A minibinder on the helices of YbaB

The surface covered by the binder is largely helical. It is drawn from two stretches of the target, one toward each end of the chain, and mixes aliphatic side chains with polar and charged ones. The target is the DNA-binding protein YbaB from Actinomycetes, or possibly one domain of it, and the binder is a 67-residue miniprotein. All structures and changes in binding described here are computed predictions, not experimental observations.

Target sequence: MGIEPGQVDIGNSALAAVLIEVDEQRDRLRALAEEMREATVEATSKDRLITVVINARGLLTGLSIDPLAMRRYRAGQLADEIALLVRRADDELTERRNRLVGELVQNQGPGYSDLY

Starting binder: MKNEYEEKFEEFLLDIAEELKEIGGDKKFIKKYLRKASKLFQSPDKRLNSKAVEKTIEKVIEKVFSQ

Predicted structure:
Amino acid sequence: MGIEPGQVDIGNSALAAVLIEVDEQRDRLRALAEEMREATVEATSKDRLITVVINARGLLTGLSIDPLAMRRYRAGQLADEIALLVRRADDELTERRNRLVGELVQNQGPGYSDLY
Amino acid sequence: MKNEYEEKFEEFLLDIAEELKEIGGDKKFIKKYLRKASKLFQSPDKRLNSKAVEKTIEKVIEKVFSQ
Repeated sequence: MGIEPGQVDIGNSALAAVLIEVDEQRDRLRALAEEMREATVEATSKDRLITVVINARGLLTGLSIDPLAMRRYRAGQLADEIALLVRRADDELTERRNRLVGELVQNQGPGYSDLY
Repeated sequence: MKNEYEEKFEEFLLDIAEELKEIGGDKKFIKKYLRKASKLFQSPDKRLNSKAVEKTIEKVIEKVFSQ
């Protein structure tokens, strides 16, 4: 057997440390993904007559139209406003996702390309 | 030992890419993240060169987005 106990442990310790950090990163990302799966974003028109709600998959899960909007907007204008609100909500959700995941990457330590 | 390290690296990138796609990440965003995350495998015993890392990232992206 003549092998010194520390030789295998040194090599295995370096790999084990990397794998522990990898597992922690995986767990943090999974927690973020679960939070994002439940996330919704709301966008409201300037006159506050129209509100849309978008989930993380970009699906419209809520739409509120004040009856007054039905009188002020022609059908085409109403459709255009809803489409604009959906795009704004989706942009905000995209920005939230990018910010949260970007913060996660920043916590990995030195060596990544967007350091400071 | 070499094969296990490379297998764990690819597995790590696949898991991350799949999770990011599920929350709406596109190819460009996921590639950027994978490049940053790959730096976790830059131990004192650096095992992968930059070309191998990029090849693995492209492979992972193709797998995730071909599904």

The model cannot place the starting binder on the target with confidence. Every replacement is made in the binder, and each variant is compared with the working design, the best one found up to that point.

1. For the I23->V variant, we would expect binding to be weaker than that of the starting design. The replacement shortens a branched side chain in the binder's first helix by one carbon. Neither version docks reliably, so no contact can be blamed.

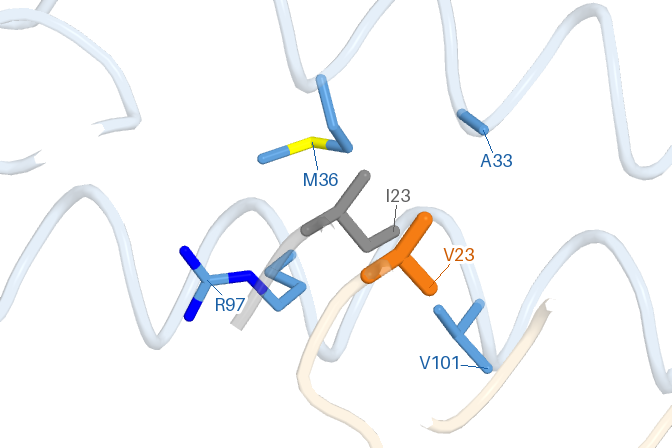
I23->V near target A33, M36, R97 and V101, with the old side chain in gray, the new one in orange and target residues in blue. Dashes in these pictures mark polar contacts in a single prediction; some don't hold up in repeat predictions, and the text doesn't count them.

2. Swapping in K36->R and A37->L is predicted to leave the binder about as good as before. Both lie in its second helix, where one keeps a positive charge and the other adds nonpolar bulk. The binding mode remains uncertain, and neither is kept.

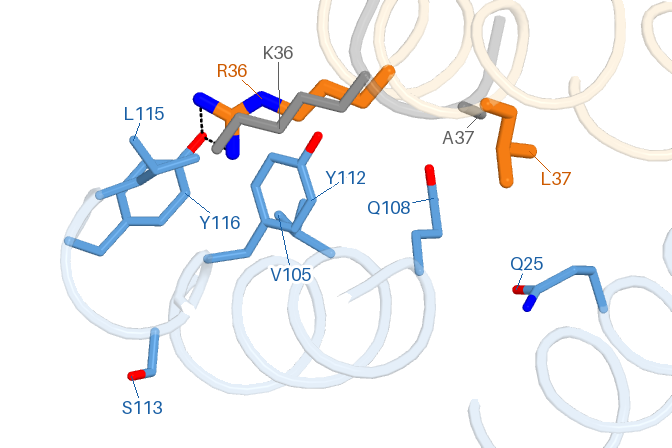
K36->R and A37->L, shown with target Q25, V105, Q108 and Y112.

3. From what the model says, I23->Y likely diminishes binding. A large aromatic ring takes the place of the aliphatic side chain, but without a dependable pose for either design the cause stays open.

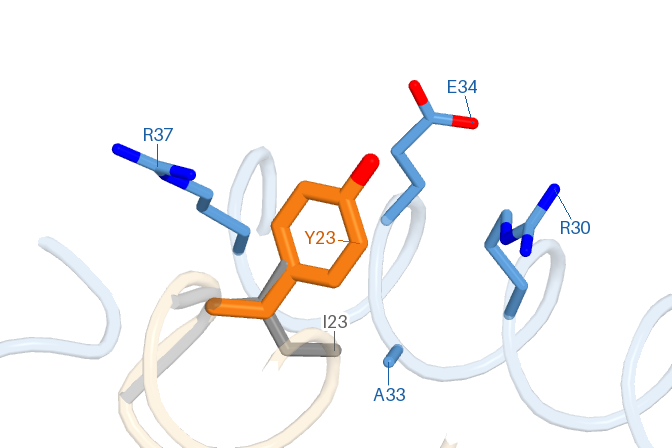
I23->Y with target R30, A33, E34 and R37, the old binder being laid onto the new pose.

4. When Y33->H and L40->D are introduced together, predicted binding declines. Both make the second helix more polar, which could remove useful packing surface. There is still no trustworthy complex in which to check this, and the two effects cannot be separated.

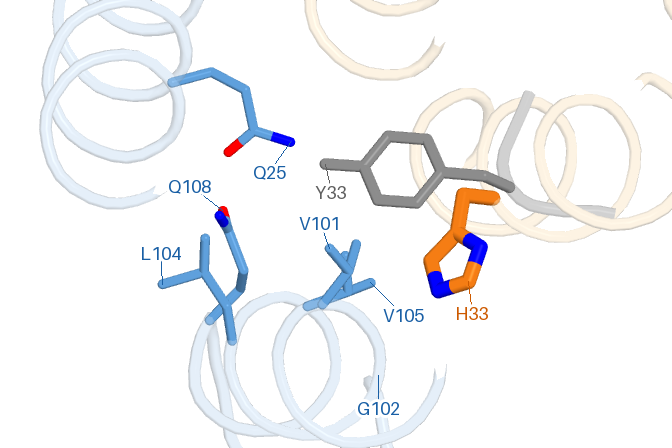
Y33->H, shown with target Q25, V101, V105 and Q108.

5. Relative to the working design, E19->I makes for a far better predicted binder. A defined pose now appears, with the new isoleucine in the first helix resting against target L29 and R30. A leucine and the hydrocarbon stem of an arginine offer a nonpolar surface, which plausibly suits isoleucine better than a carboxylate that is costly to strip of water. This variant becomes the working design.

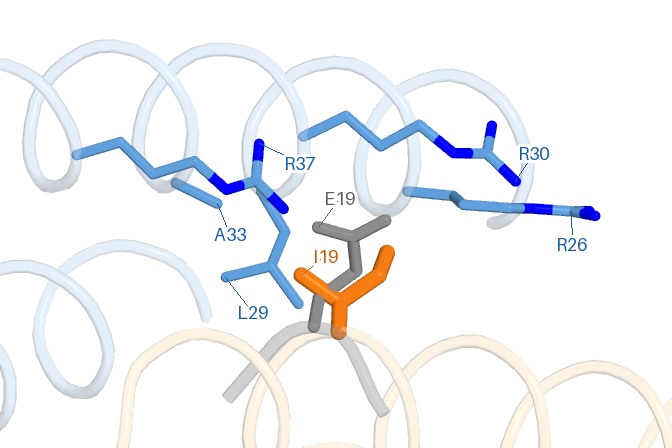
E19->I, shown with target R26, L29, R30 and A33.

6. For the Y33->F variant, we would expect weaker binding. The binder's tyrosine packs against target V101 and V105 and forms a hydrogen bond with target Q25. Phenylalanine keeps the packing but has no hydroxyl for the bond, and binder L40 also loses its contact with target Q108. In this design, the link to Q25 appears to be worth keeping.

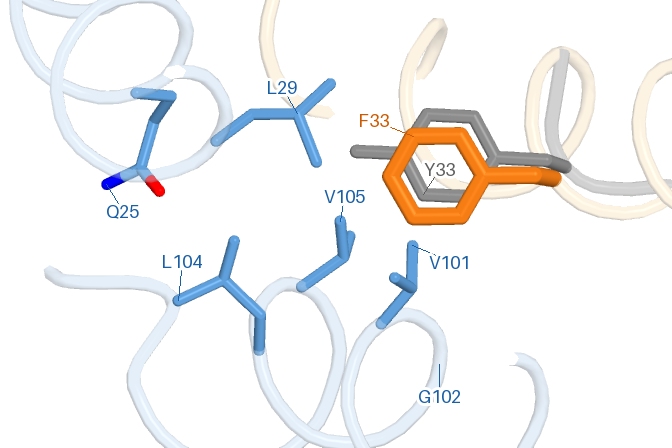
Y33->F, shown with target Q25, V101 and V105.

7. Swapping in E22->P and Y33->K is expected to leave a weaker binder. Binder E22 forms a salt bridge with target R37, whereas proline only grazes target R37 and R57 and tends to distort a helix. Lysine at 33 retains target V101 but loses V105 and Q25. The pose moves, and binder F12 and I16 come away from target Q25 and R26, respectively. Either replacement could be responsible.

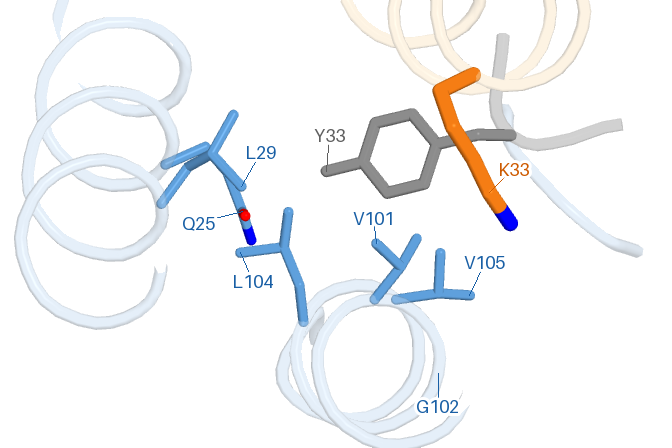
Y33->K, shown with target Q25, L29, V101 and V105.

8. From what the model says, E4->T likely has little effect on binding. The glutamate, near the start of the first helix, only brushes target L15, and threonine makes no lasting contact. There seems to be little to lose here, and the working design keeps E4.

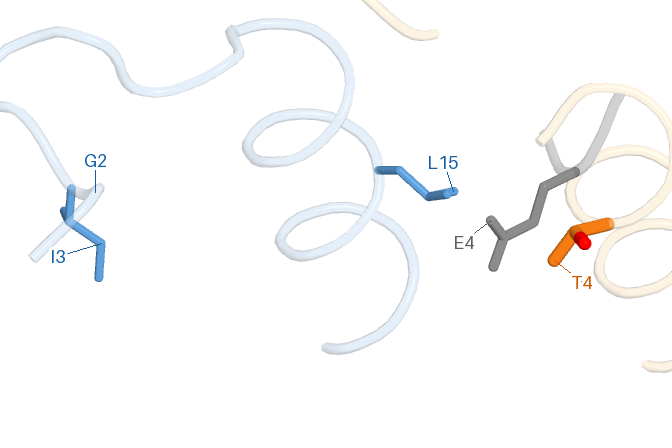
E4->T, shown with target G2, I3 and L15.

9. When E4->S and Y33->F are introduced together, predicted binding declines. Serine gives up the marginal contact with target L15, and phenylalanine again packs on target V101 and V105 without bonding to Q25. Binder F12, I16 and L20 also lose their respective contacts with target Q25, R26 and V101. Since Y33->F is unfavorable by itself, it is the likelier cause.

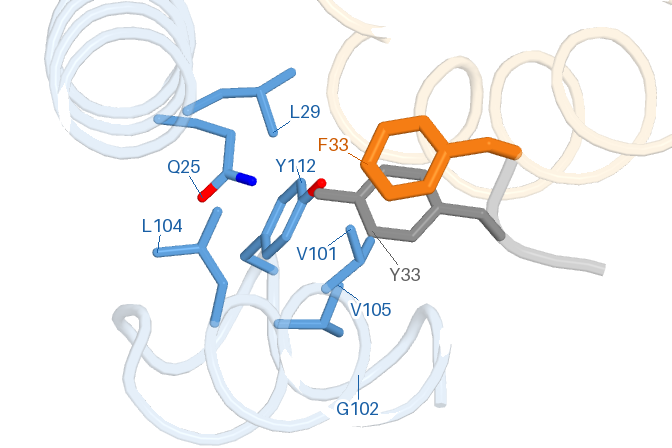
Y33->F, shown with target Q25, V101, V105 and Y112.

10. Relative to the working design, R47->N gives a roughly equivalent binder in the prediction. The position lies in a binder loop, and neither side chain stays in touch with the target, which probably explains why removing the charge matters so little. R47 is retained.

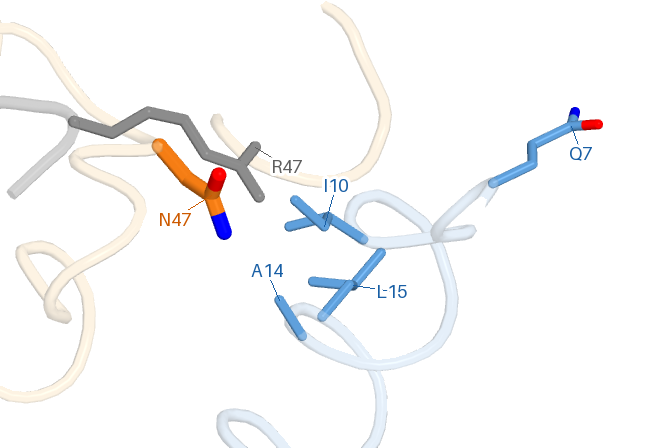
R47->N, shown with target Q7, I10, A14 and L15.

11. For the variant with F12->H and Y33->I, we would expect stronger binding. Histidine in the first helix packs against target V22 and Q25, as phenylalanine does, and adds a hydrogen bond to Q25. Isoleucine at 33 gives up the tyrosine's bond to that same glutamine while still covering target V101 and V105. Binder L40 gains a contact with target E21, and binder I16 loses one with target R26. The pair seems to divide the labor, with a polar ring serving the glutamine and an aliphatic side chain serving the valines, although this variant cannot apportion the credit. Both are carried forward.

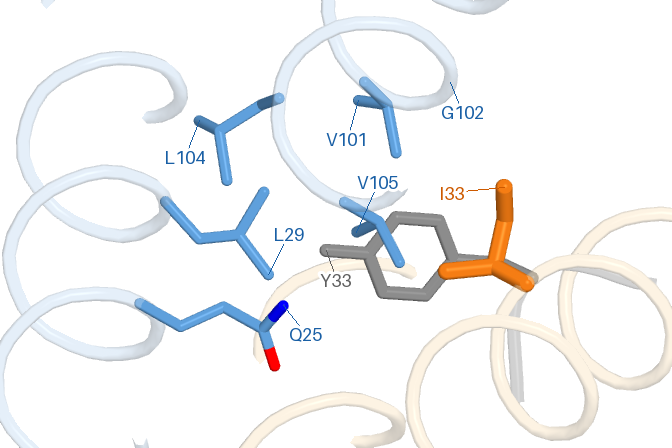
Y33->I, shown with target Q25, L29, V101 and V105.

12. Swapping in I23->G and F29->K is predicted to leave a much weaker binder, with no reliable pose. In the working design, I23 packs against target A33 and R97 and makes a backbone hydrogen bond to R97, while F29, in the second helix, lies against target N98 and V101. Glycine removes a side chain and favors helices poorly, and lysine puts a charge in place of a nonpolar ring. Either could undo this end of the interface.

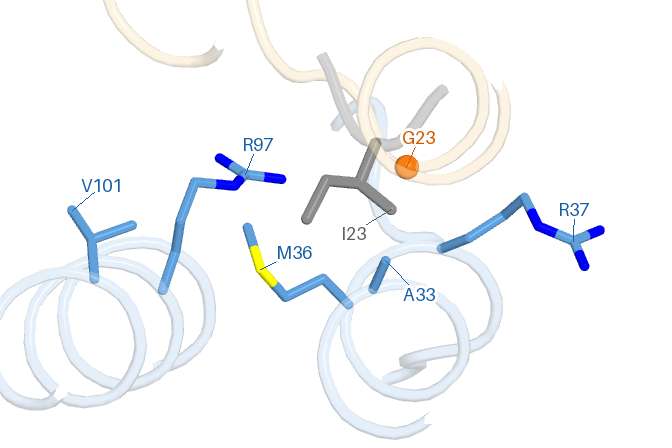
I23->G, shown with target A33, M36, R97 and V101.

13. From what the model says, I33->Y likely diminishes binding greatly. The restored tyrosine keeps target V101 and V105, adds packing on target Q25 and L29, and bonds to Q25 again. However, the pose shifts: binder H12 loses both its bond and its packing with Q25, and binder E4 leaves target L15. Tyrosine and histidine may be competing for one glutamine. The comparison shows that isoleucine matters when H12 is present, and that more contacts at one position need not improve the whole.

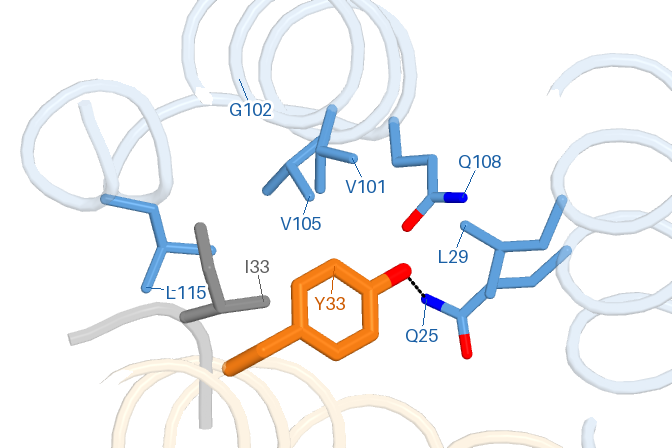
I33->Y, shown with target Q25, L29, V101 and V105.

14. When I33->L is introduced, predicted binding declines sharply. Leucine touches the same target residues, V101 and V105, so the contacts do not account for the loss. The two side chains are isomers, and isoleucine's branch close to the backbone may simply fit this spot better.

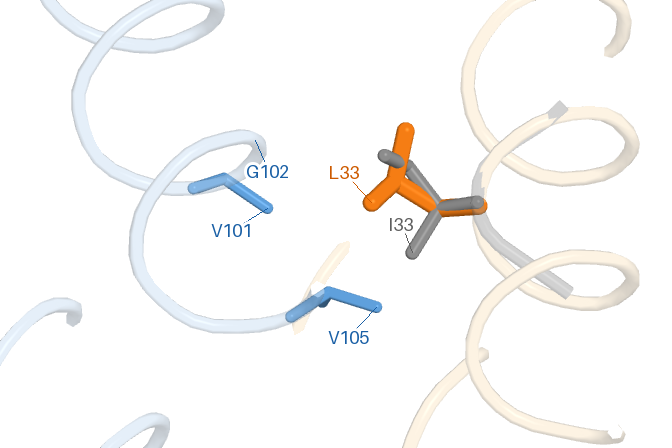
I33->L, shown with target V101, G102 and V105.

15. Relative to the working design, I19->Y with D45->I makes for a far poorer predicted binder, which the model can no longer place with confidence. I19 packs against target L29 and R30, whereas D45, in a binder loop, has only a glancing contact with target A14. A ring too bulky for position 19 is a reasonable suspect, but an effect of the loop replacement cannot be excluded.

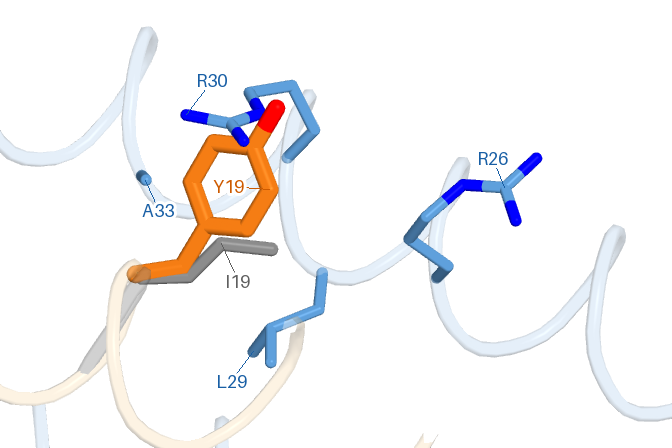
I19->Y with target R26, L29, R30 and A33, the variant being laid onto the earlier design's pose.

16. For the I23->M variant, we would expect stronger binding. Methionine preserves the packing on target A33 and R97 and the backbone hydrogen bond to R97, and it also reaches target L32, M36 and V101. Its long, flexible side chain apparently fills this mostly nonpolar patch more completely. The gain comes despite the loss of the salt bridge between binder E22 and target R37, and M23 joins the working design.

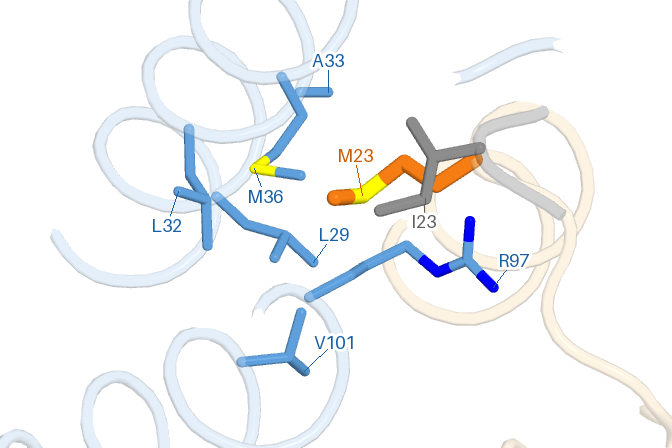
I23->M, shown with target L32, A33, M36, R97 and V101.

17. Swapping in Y5->D is expected to leave a weaker binder. The tyrosine, early in the first helix, packs against target L15, which the short, charged aspartate scarcely reaches. Binder E4 loses its hold on that leucine too. A new salt bridge between binder D15 and target R26 does not seem to repay the lost nonpolar cover, and Y5 stays.

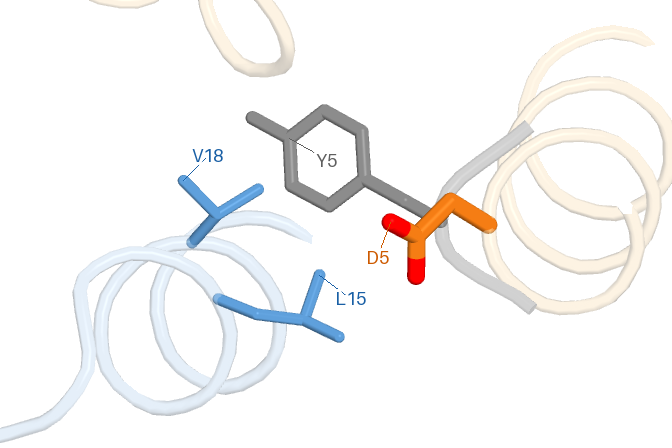
Y5->D, shown with target L15 and V18.

The best design overall is that of variant 16, which carries F12->H, E19->I, I23->M and Y33->I. It has a confidently modelled interface and is predicted to bind far better than the starting design.

Final binder: MKNEYEEKFEEHLLDIAEILKEMGGDKKFIKKILRKASKLFQSPDKRLNSKAVEKTIEKVIEKVFSQ

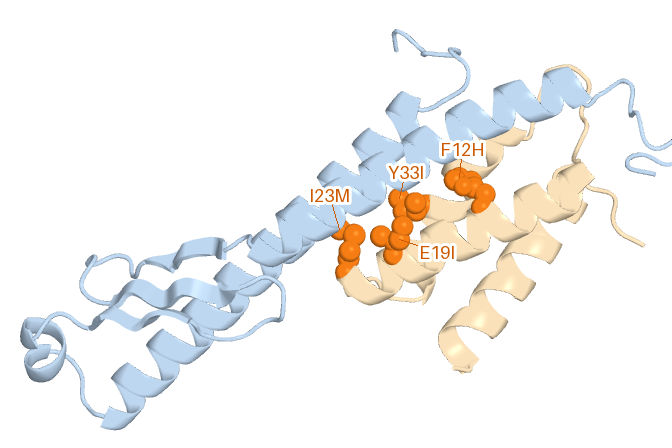
The whole final complex, with the target in pale blue, the binder in pale orange and the side chains that differ from the start as orange spheres.

On this target, the predictions favor nonpolar side chains of well-matched shape. In the binder's first helix, these are isoleucine at 19 against target L29 and R30, and methionine at 23 against target L32, A33, M36, R97 and V101, with a ring at 5 covering target L15. In the second helix they favor isoleucine at 33 on target V101 and V105, paired with histidine at 12 to form a hydrogen bond with target Q25. Binder I16, L20, F29, L40 and F41 extend the packing in the model, although none is varied alone. Binder positions 4 and 47 tolerate the single polar replacements tried.

The predictions disfavor acidic residues at binder positions 5 and 19, valine or tyrosine at 23, and leucine at 33. They also disfavor removing the hydrogen bond to target Q25 without supplying another, and placing tyrosine at 33 alongside H12. Salt bridges at this site appear to count for less than close nonpolar packing.